# A minibinder against a DUF6285 domain protein

The target is a DUF6285 domain-containing protein from Pseudomonadales; the sequence used may be a single domain of it. The site is a broad, mostly helical surface that mixes nonpolar side chains with charged and polar ones.

Target sequence: MQDLPDNPALLASVEAFLRDEVMPQMEPAEAFRARVSANVLGMVRRHLEMASRDDGHDEREQLHQLTGKRGTLAGLTTEVCRLIAEGSLTPDNPRLRDYLWLTTLNKVAVDQPKYSGYRRAREEWTAYQSGFPKEY

Starting binder, 77 residues: MSLFELYFKKKRKTLVALALLPGLSDIDSPPFKEFISDIAKEAKFLGYEMNEDDVKKIIKSVQDSPDSIKKIVEFQL

Predicted complex (target, then binder):
Amino acid sequence: MQDLPDNPALLASVEAFLRDEVMPQMEPAEAFRARVSANVLGMVRRHLEMASRDDGHDEREQLHQLTGKRGTLAGLTTEVCRLIAEGSLTPDNPRLRDYLWLTTLNKVAVDQPKYSGYRRAREEWTAYQSGFPKEY
Amino acid sequence: MSLFELYFKKKRKTLVALALLPGLSDIDSPPFKEFISDIAKEAKFLGYEMNEDDVKKIIKSVQDSPDSIKKIVEFQL
Repeated sequence: MQDLPDNPALLASVEAFLRDEVMPQMEPAEAFRARVSANVLGMVRRHLEMASRDDGHDEREQLHQLTGKRGTLAGLTTEVCRLIAEGSLTPDNPRLRDYLWLTTLNKVAVDQPKYSGYRRAREEWTAYQSGFPKEY
Repeated sequence: MSLFELYFKKKRKTLVALALLPGLSDIDSPPFKEFISDIAKEAKFLGYEMNEDDVKKIIKSVQDSPDSIKKIVEFQL
């Protein structure tokens, strides 16, 4: 457990510095570079916030349902690629579609949380998951 | 690869993944147009000749591809 201010708080402070103090004093090209830099820090901050909730557990569980195996996210993803390549796992598989839905929501949460469709998609996933048996 | 190229690549991968979700893949919707516009502006800053229609063409080609799901899973590696 890290002391306060923690890593997400430190990143938020640097983001604010770039947006509020650096960008207004720069020419347009440099201001744009500072904005992109702040945006990348925001992606890292949101990823760290997601990881502290142990959200990787849900992705590994979905990959376990697809592969029958345990392991790292990278190892399980490689196995899914192998199953697709040999024809054992096809695009119409509902477990593969559920996995893609989950991993895409996690990407949007990190990369573009202000995407206006994201909140509705998150609510739909939560409602879907509540109707889905957890023990498979 | 520069910071801006990495940032652009990451955003493009997320946009492509969104394009394959049935409930979120209306590329003419205002939320999706906003995301497309952001990508086109960033591409222009990097010196690419890529407008919003070019981004839409890329998305549609992914939606129509029989290999699109395999490619999305592979992108994570």

All structures and binding effects described here are computed, and none has been measured. Each step substitutes binder residues in the working design, the best so far, and is compared with it.

## Binder helix 1 and the edges of the site

Step 1 changes phenylalanine 45 to tyrosine, and computed binding stays level. Either ring, from binder helix 2, rests against target Phe32, and the added hydroxyl finds no partner. The starting sequence remains the working design.

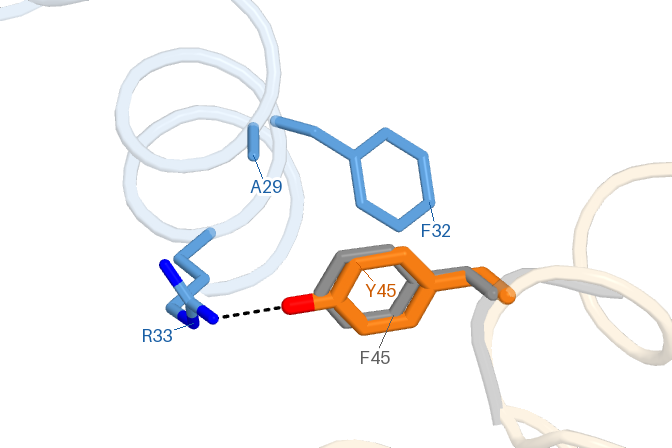
Phenylalanine 45 to tyrosine near target Phe32 and Arg33, with the old side chain gray, the new one orange and target residues blue. Here and below, any dashes link polar atoms that lie close in one sampled model; some don't hold up in repeat predictions, and the text doesn't count them.

Step 2 pairs phenylalanine 4 to leucine with leucine 24 to isoleucine; predicted binding is about the same. Leu4 keeps the contacts with target Arg33 and Val36, while Ile24, in a loop, adds target Trp101 to its contact with Ala121. Both substitutions preserve nonpolar character, and neither is kept.

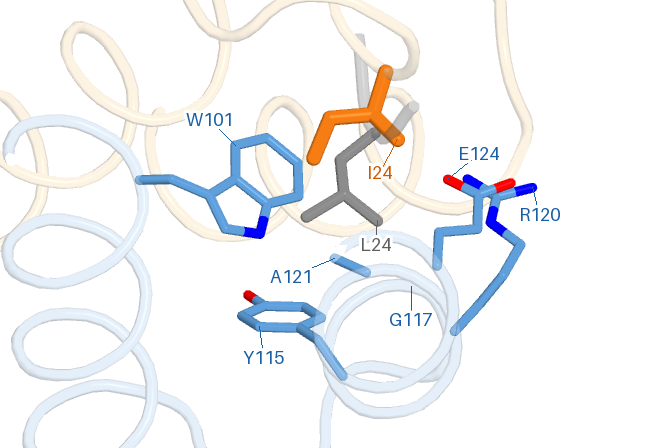
Leucine 24 to isoleucine beside target Trp101 and Ala121.

In step 3, lysine 10 to glutamate leaves computed binding essentially unchanged. This helix 1 residue loses its salt bridge to target Asp111 but still touches Met43. The ion pair apparently contributes little here, perhaps because water competes for both charges. Lys10 stays.

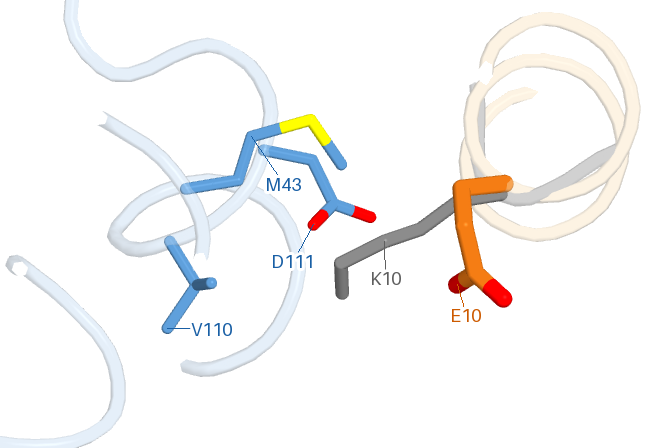
Lysine 10 to glutamate near target Met43 and Asp111.

Step 4 combines leucine 6 to tryptophan with isoleucine 69 to alanine, and computed binding goes up sharply. Leu6 has no stable contact, whereas the larger indole reaches target Val40 and Met43. In helix 4, Ala69 gives up most of the isoleucine's packing against target Pro91, Leu96 and Leu100. New nonpolar burial, relief of crowding or both could be responsible, since neither substitution is tested alone. Both enter the working design.

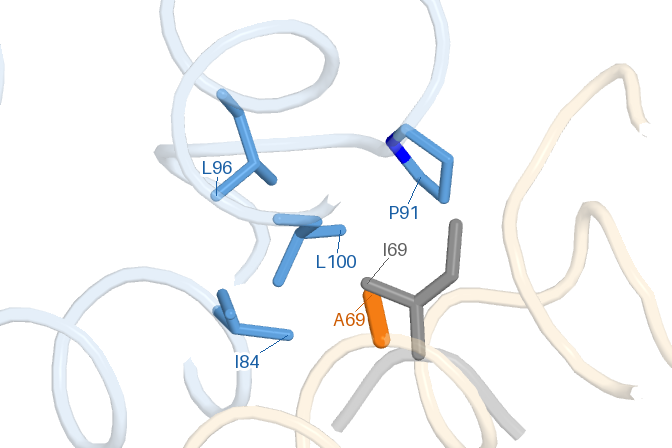
Isoleucine 69 to alanine among target Ile84, Pro91, Leu96 and Leu100.

## Binder helix 4 near target Cys81 and Ile84

With lysine 70 to glutamate in step 5, the binder is predicted to bind worse. Lysine lies against target Ile84 and Ala85; glutamate only grazes them, and the binder shifts position. Lysine's longer hydrocarbon stem probably suits this nonpolar spot better, and it is retained.

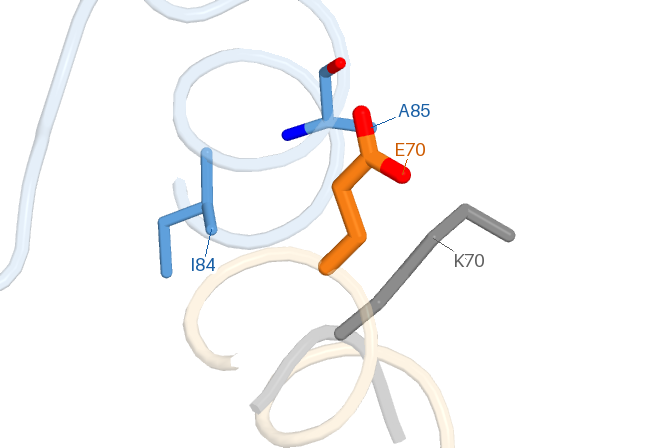
Lysine 70 to glutamate beside target Ile84 and Ala85, with the old binder overlaid on the new pose.

Step 6, valine 73 to isoleucine, lowers computed binding. The side chain keeps target Val80 and Cys81 but trades Thr77 for Leu100. The extra carbon may fit this space poorly, although the contacts alone do not show why. Valine stays.

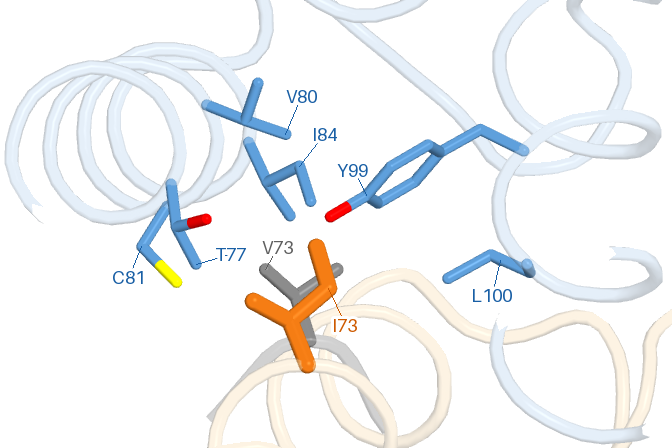
Valine 73 to isoleucine among target Thr77, Val80, Cys81 and Leu100.

## Around target Leu100, Trp101 and Tyr115

Proline 22 to glutamine, step 7, makes the design far less likely to bind, by the model. This loop proline sits against target Arg97 and Leu100, and its backbone accepts a hydrogen bond from Trp101. Glutamine loses these interactions and only brushes the surface. The rigid ring probably holds the loop in a suitable shape, and the substitution is discarded.

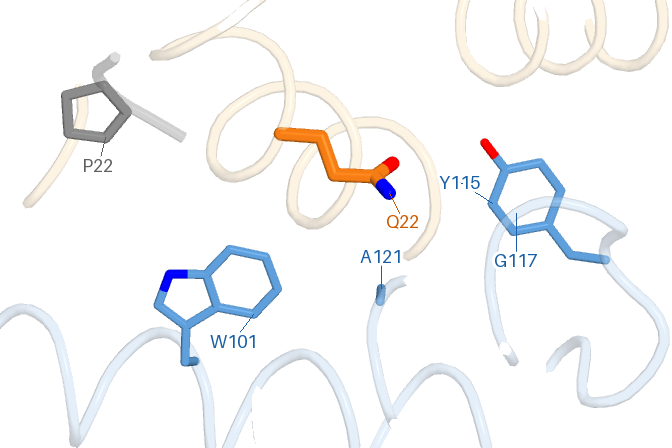
Proline 22 to glutamine near target Trp101, Gly117 and Ala121, with the old binder overlaid on the new pose.

Step 8 changes phenylalanine 35 to isoleucine, and the design is predicted to bind better. The helix 2 ring scarcely reaches target Tyr115, while isoleucine settles against Gly117. A compact side chain may approach the backbone exposed at this glycine more easily. Elsewhere, binder Thr14 moves its hydrogen bond from target Asp111 to Gln112. Ile35 is carried forward.

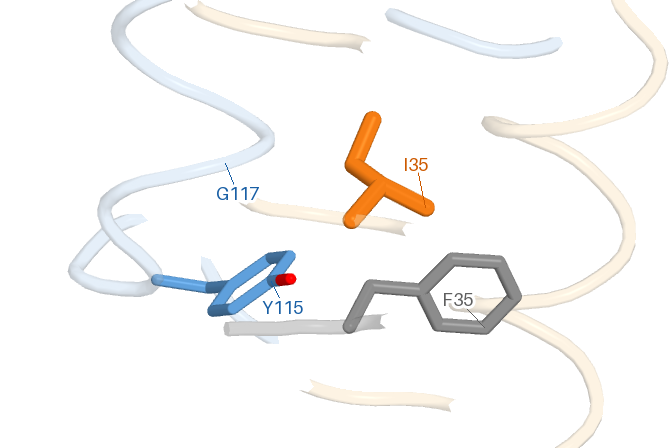
Phenylalanine 35 to isoleucine beside target Tyr115 and Gly117, with the old binder overlaid on the new pose.

In step 9, valine 16 to isoleucine together with glutamine 76 to leucine sends computed binding steeply down. Position 16, in helix 1, has no lasting contact in either form. Gln76, in helix 4, lightly touches a largely polar patch including target Thr77, Thr103 and Lys107; leucine instead lies against Cys81, Tyr99 and Leu100, and the pose moves. The added packing may come at the expense of the overall fit, but the two effects cannot be separated. Both substitutions are dropped.

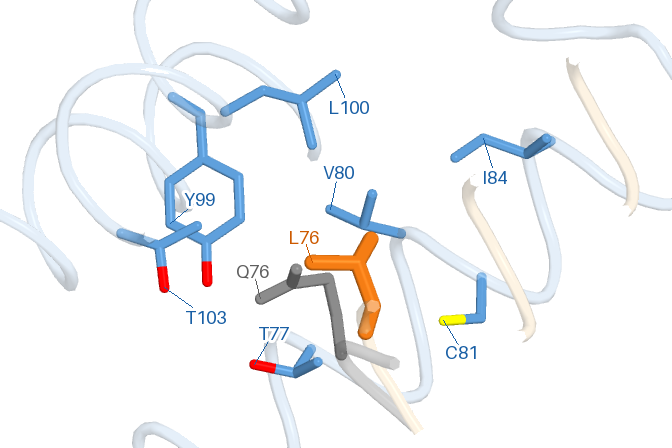
Glutamine 76 to leucine near target Cys81, Tyr99 and Leu100, with the old binder overlaid on the new pose.

Step 10 tries proline 22 to phenylalanine, which is predicted to bind much worse. The aromatic ring meets target Trp101, Ala121 and Glu124, but the backbone hydrogen bond and the contacts with Arg97 and Leu100 disappear. A polar and an aromatic replacement both fare badly, suggesting that proline's geometry matters most. Pro22 remains.

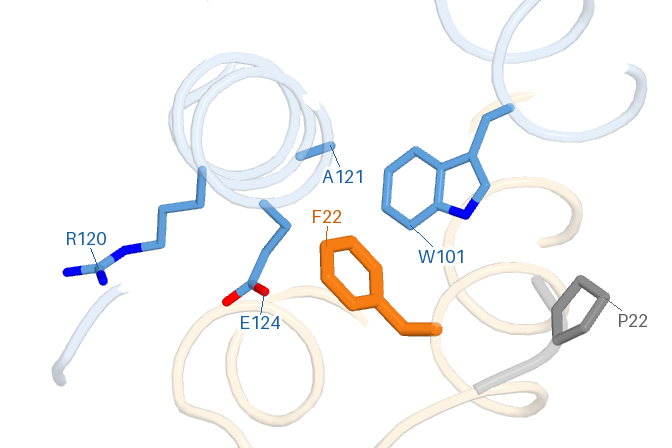
Proline 22 to phenylalanine near target Trp101, Ala121 and Glu124, with the old binder overlaid on the new pose.

## The rim of the interface

Computed binding falls a long way in step 11, glutamate 74 to arginine. Both side chains make only glancing contact with target Cys81, so local contacts do not explain the result. The charge reversal may act indirectly, for instance by disturbing helix 4. Glutamate is kept.

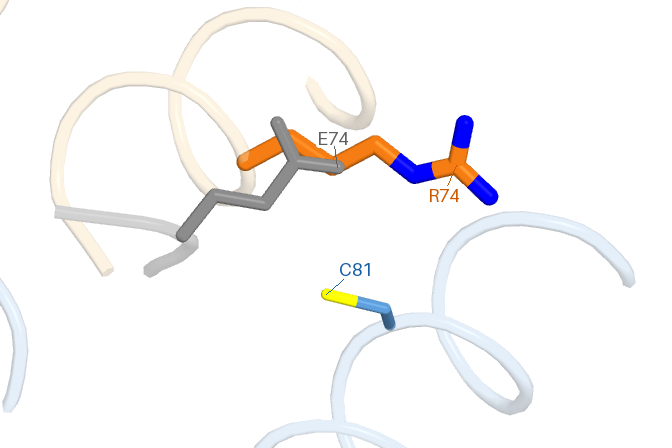
Glutamate 74 to arginine beside target Cys81.

Step 12 joins phenylalanine 4 to glutamate with proline 66 to arginine, and binding becomes much less likely, by the model. Glu4 forms a salt bridge with target Arg33 but places a charge beside nonpolar Val36. Arg66, in helix 4, loses the proline's light touch on target Ile84 and Pro91. Either substitution could be responsible, and the new ion pair does not rescue the combination, which is set aside.

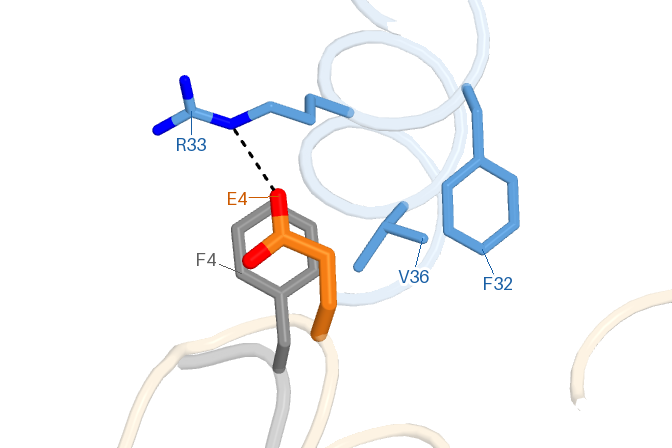
Phenylalanine 4 to glutamate near target Phe32, Arg33 and Val36.

For phenylalanine 75 to tyrosine, step 13, the prediction is far worse binding. Either ring only skims target Lys107, and no contact change accounts for the loss. The hydroxyl might be unfavorable within the binder's own fold. The working design is unchanged.

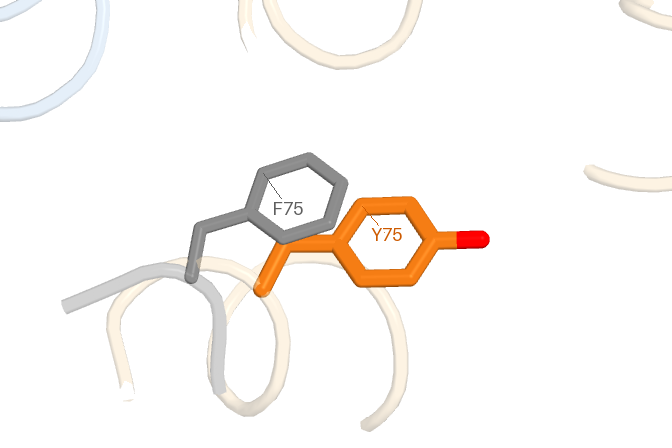
Phenylalanine 75 to tyrosine, with no target residue close enough to be drawn.

In step 14, aspartate 38 to isoleucine brings computed binding down. From helix 2, the aspartate touches target Tyr115 and hydrogen bonds to it. Isoleucine cannot form that side-chain bond and makes no persistent contact, which plausibly explains the decline. Asp38 stays.

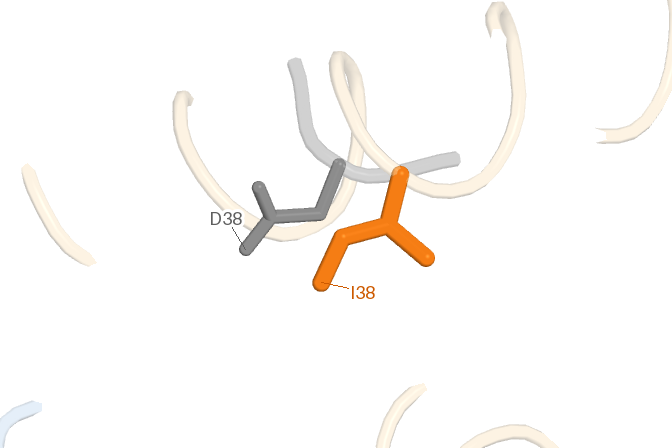
Aspartate 38 to isoleucine, with the old binder overlaid on the new pose and no target residue close enough to be drawn.

## Binder helix 1 along target Val108 to Gln112

Step 15 changes threonine 14 to aspartate, and computed binding goes up. Aspartate keeps the contact with target Val108 and the hydrogen bond to Gln112, while the backbone of binder Lys11 gains another to Gln112. This added bonding may outweigh the repulsion expected from nearby target Asp111, a charge that binder Lys10 could also help offset. Asp14 joins the working design.

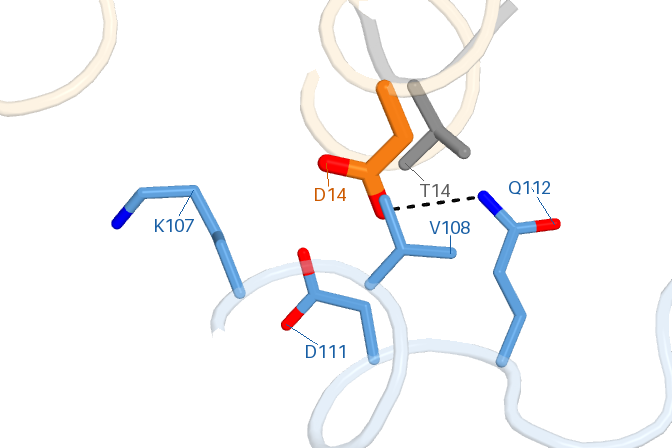
Threonine 14 to aspartate among target Val108, Asp111 and Gln112.

After leucine 18 to isoleucine in step 16, the design is predicted to bind much worse. Leucine spans target Thr104, Val108, Tyr115 and Tyr118, whereas its isomer retains only Val108 and Tyr118. Branching next to the backbone appears to give the wrong shape for this pocket, so leucine is retained.

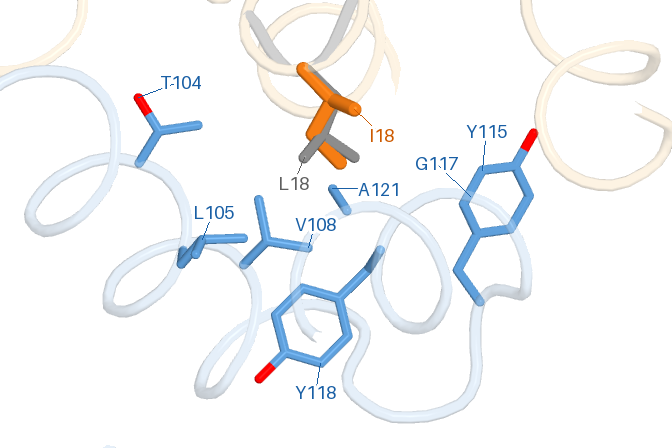
Leucine 18 to isoleucine among target Thr104, Val108, Tyr115 and Tyr118.

Step 17 combines lysine 10 to histidine with leucine 24 to glutamine, and the design is less likely to bind, by the model. His10 loses the salt bridge to target Asp111 and only grazes Lys107. Gln24 still touches target Trp101, but with a more polar side chain. Losing the bridge is tolerated in step 3, although it may matter more with Asp14 present, so the cause is unresolved. Neither substitution is kept.

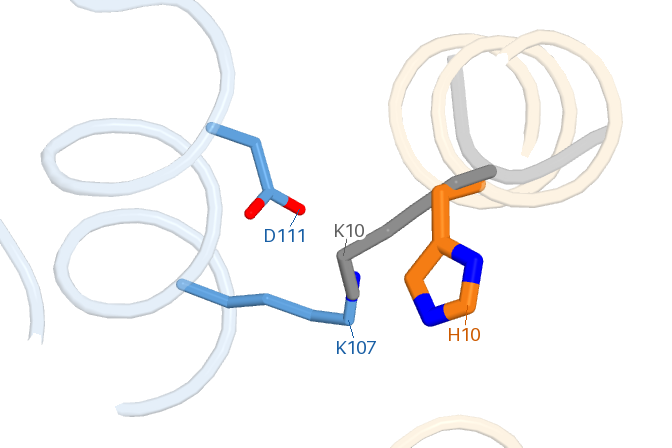
Lysine 10 to histidine near target Lys107 and Asp111.

## The design and its interface

The best design overall comes from step 15 and carries Trp6, Asp14, Ile35 and Ala69. It is predicted to bind far better than the starting binder, and its modelled interface is confident.

Final sequence: MSLFEWYFKKKRKDLVALALLPGLSDIDSPPFKEIISDIAKEAKFLGYEMNEDDVKKIIKSVQDSPDSAKKIVEFQL

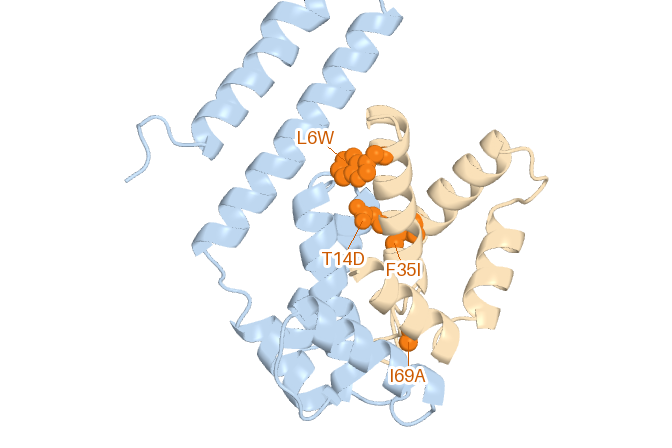
The final complex, with the target pale blue, the binder pale orange and side chains that differ from the start as orange spheres.

The predictions favor an aromatic face on binder helix 1, with Phe4, Trp6, Tyr7 and Phe8 covering target Phe32, Val36, Val40 and Met43, and Tyr7 hydrogen bonding to Asn39. Binder Leu18 suits the pocket between target Val108 and the two tyrosines, and Pro22 suits the loop at target Trp101. Compact nonpolar residues are preferred at binder positions 35 and 73. Ala69 and Trp6 are supported only as a pair, and Lys70 is preferred to glutamate. The favored polar anchors are binder Asp14 at target Gln112 and binder Asp38 at target Tyr115.

The predictions argue against replacing Pro22, placing isoleucine at binder positions 18, 38 or 73, and assuming that an extra salt bridge or nonpolar contact must help. They also favor preserving binder Glu74 and Phe75, even though both hardly touch the target.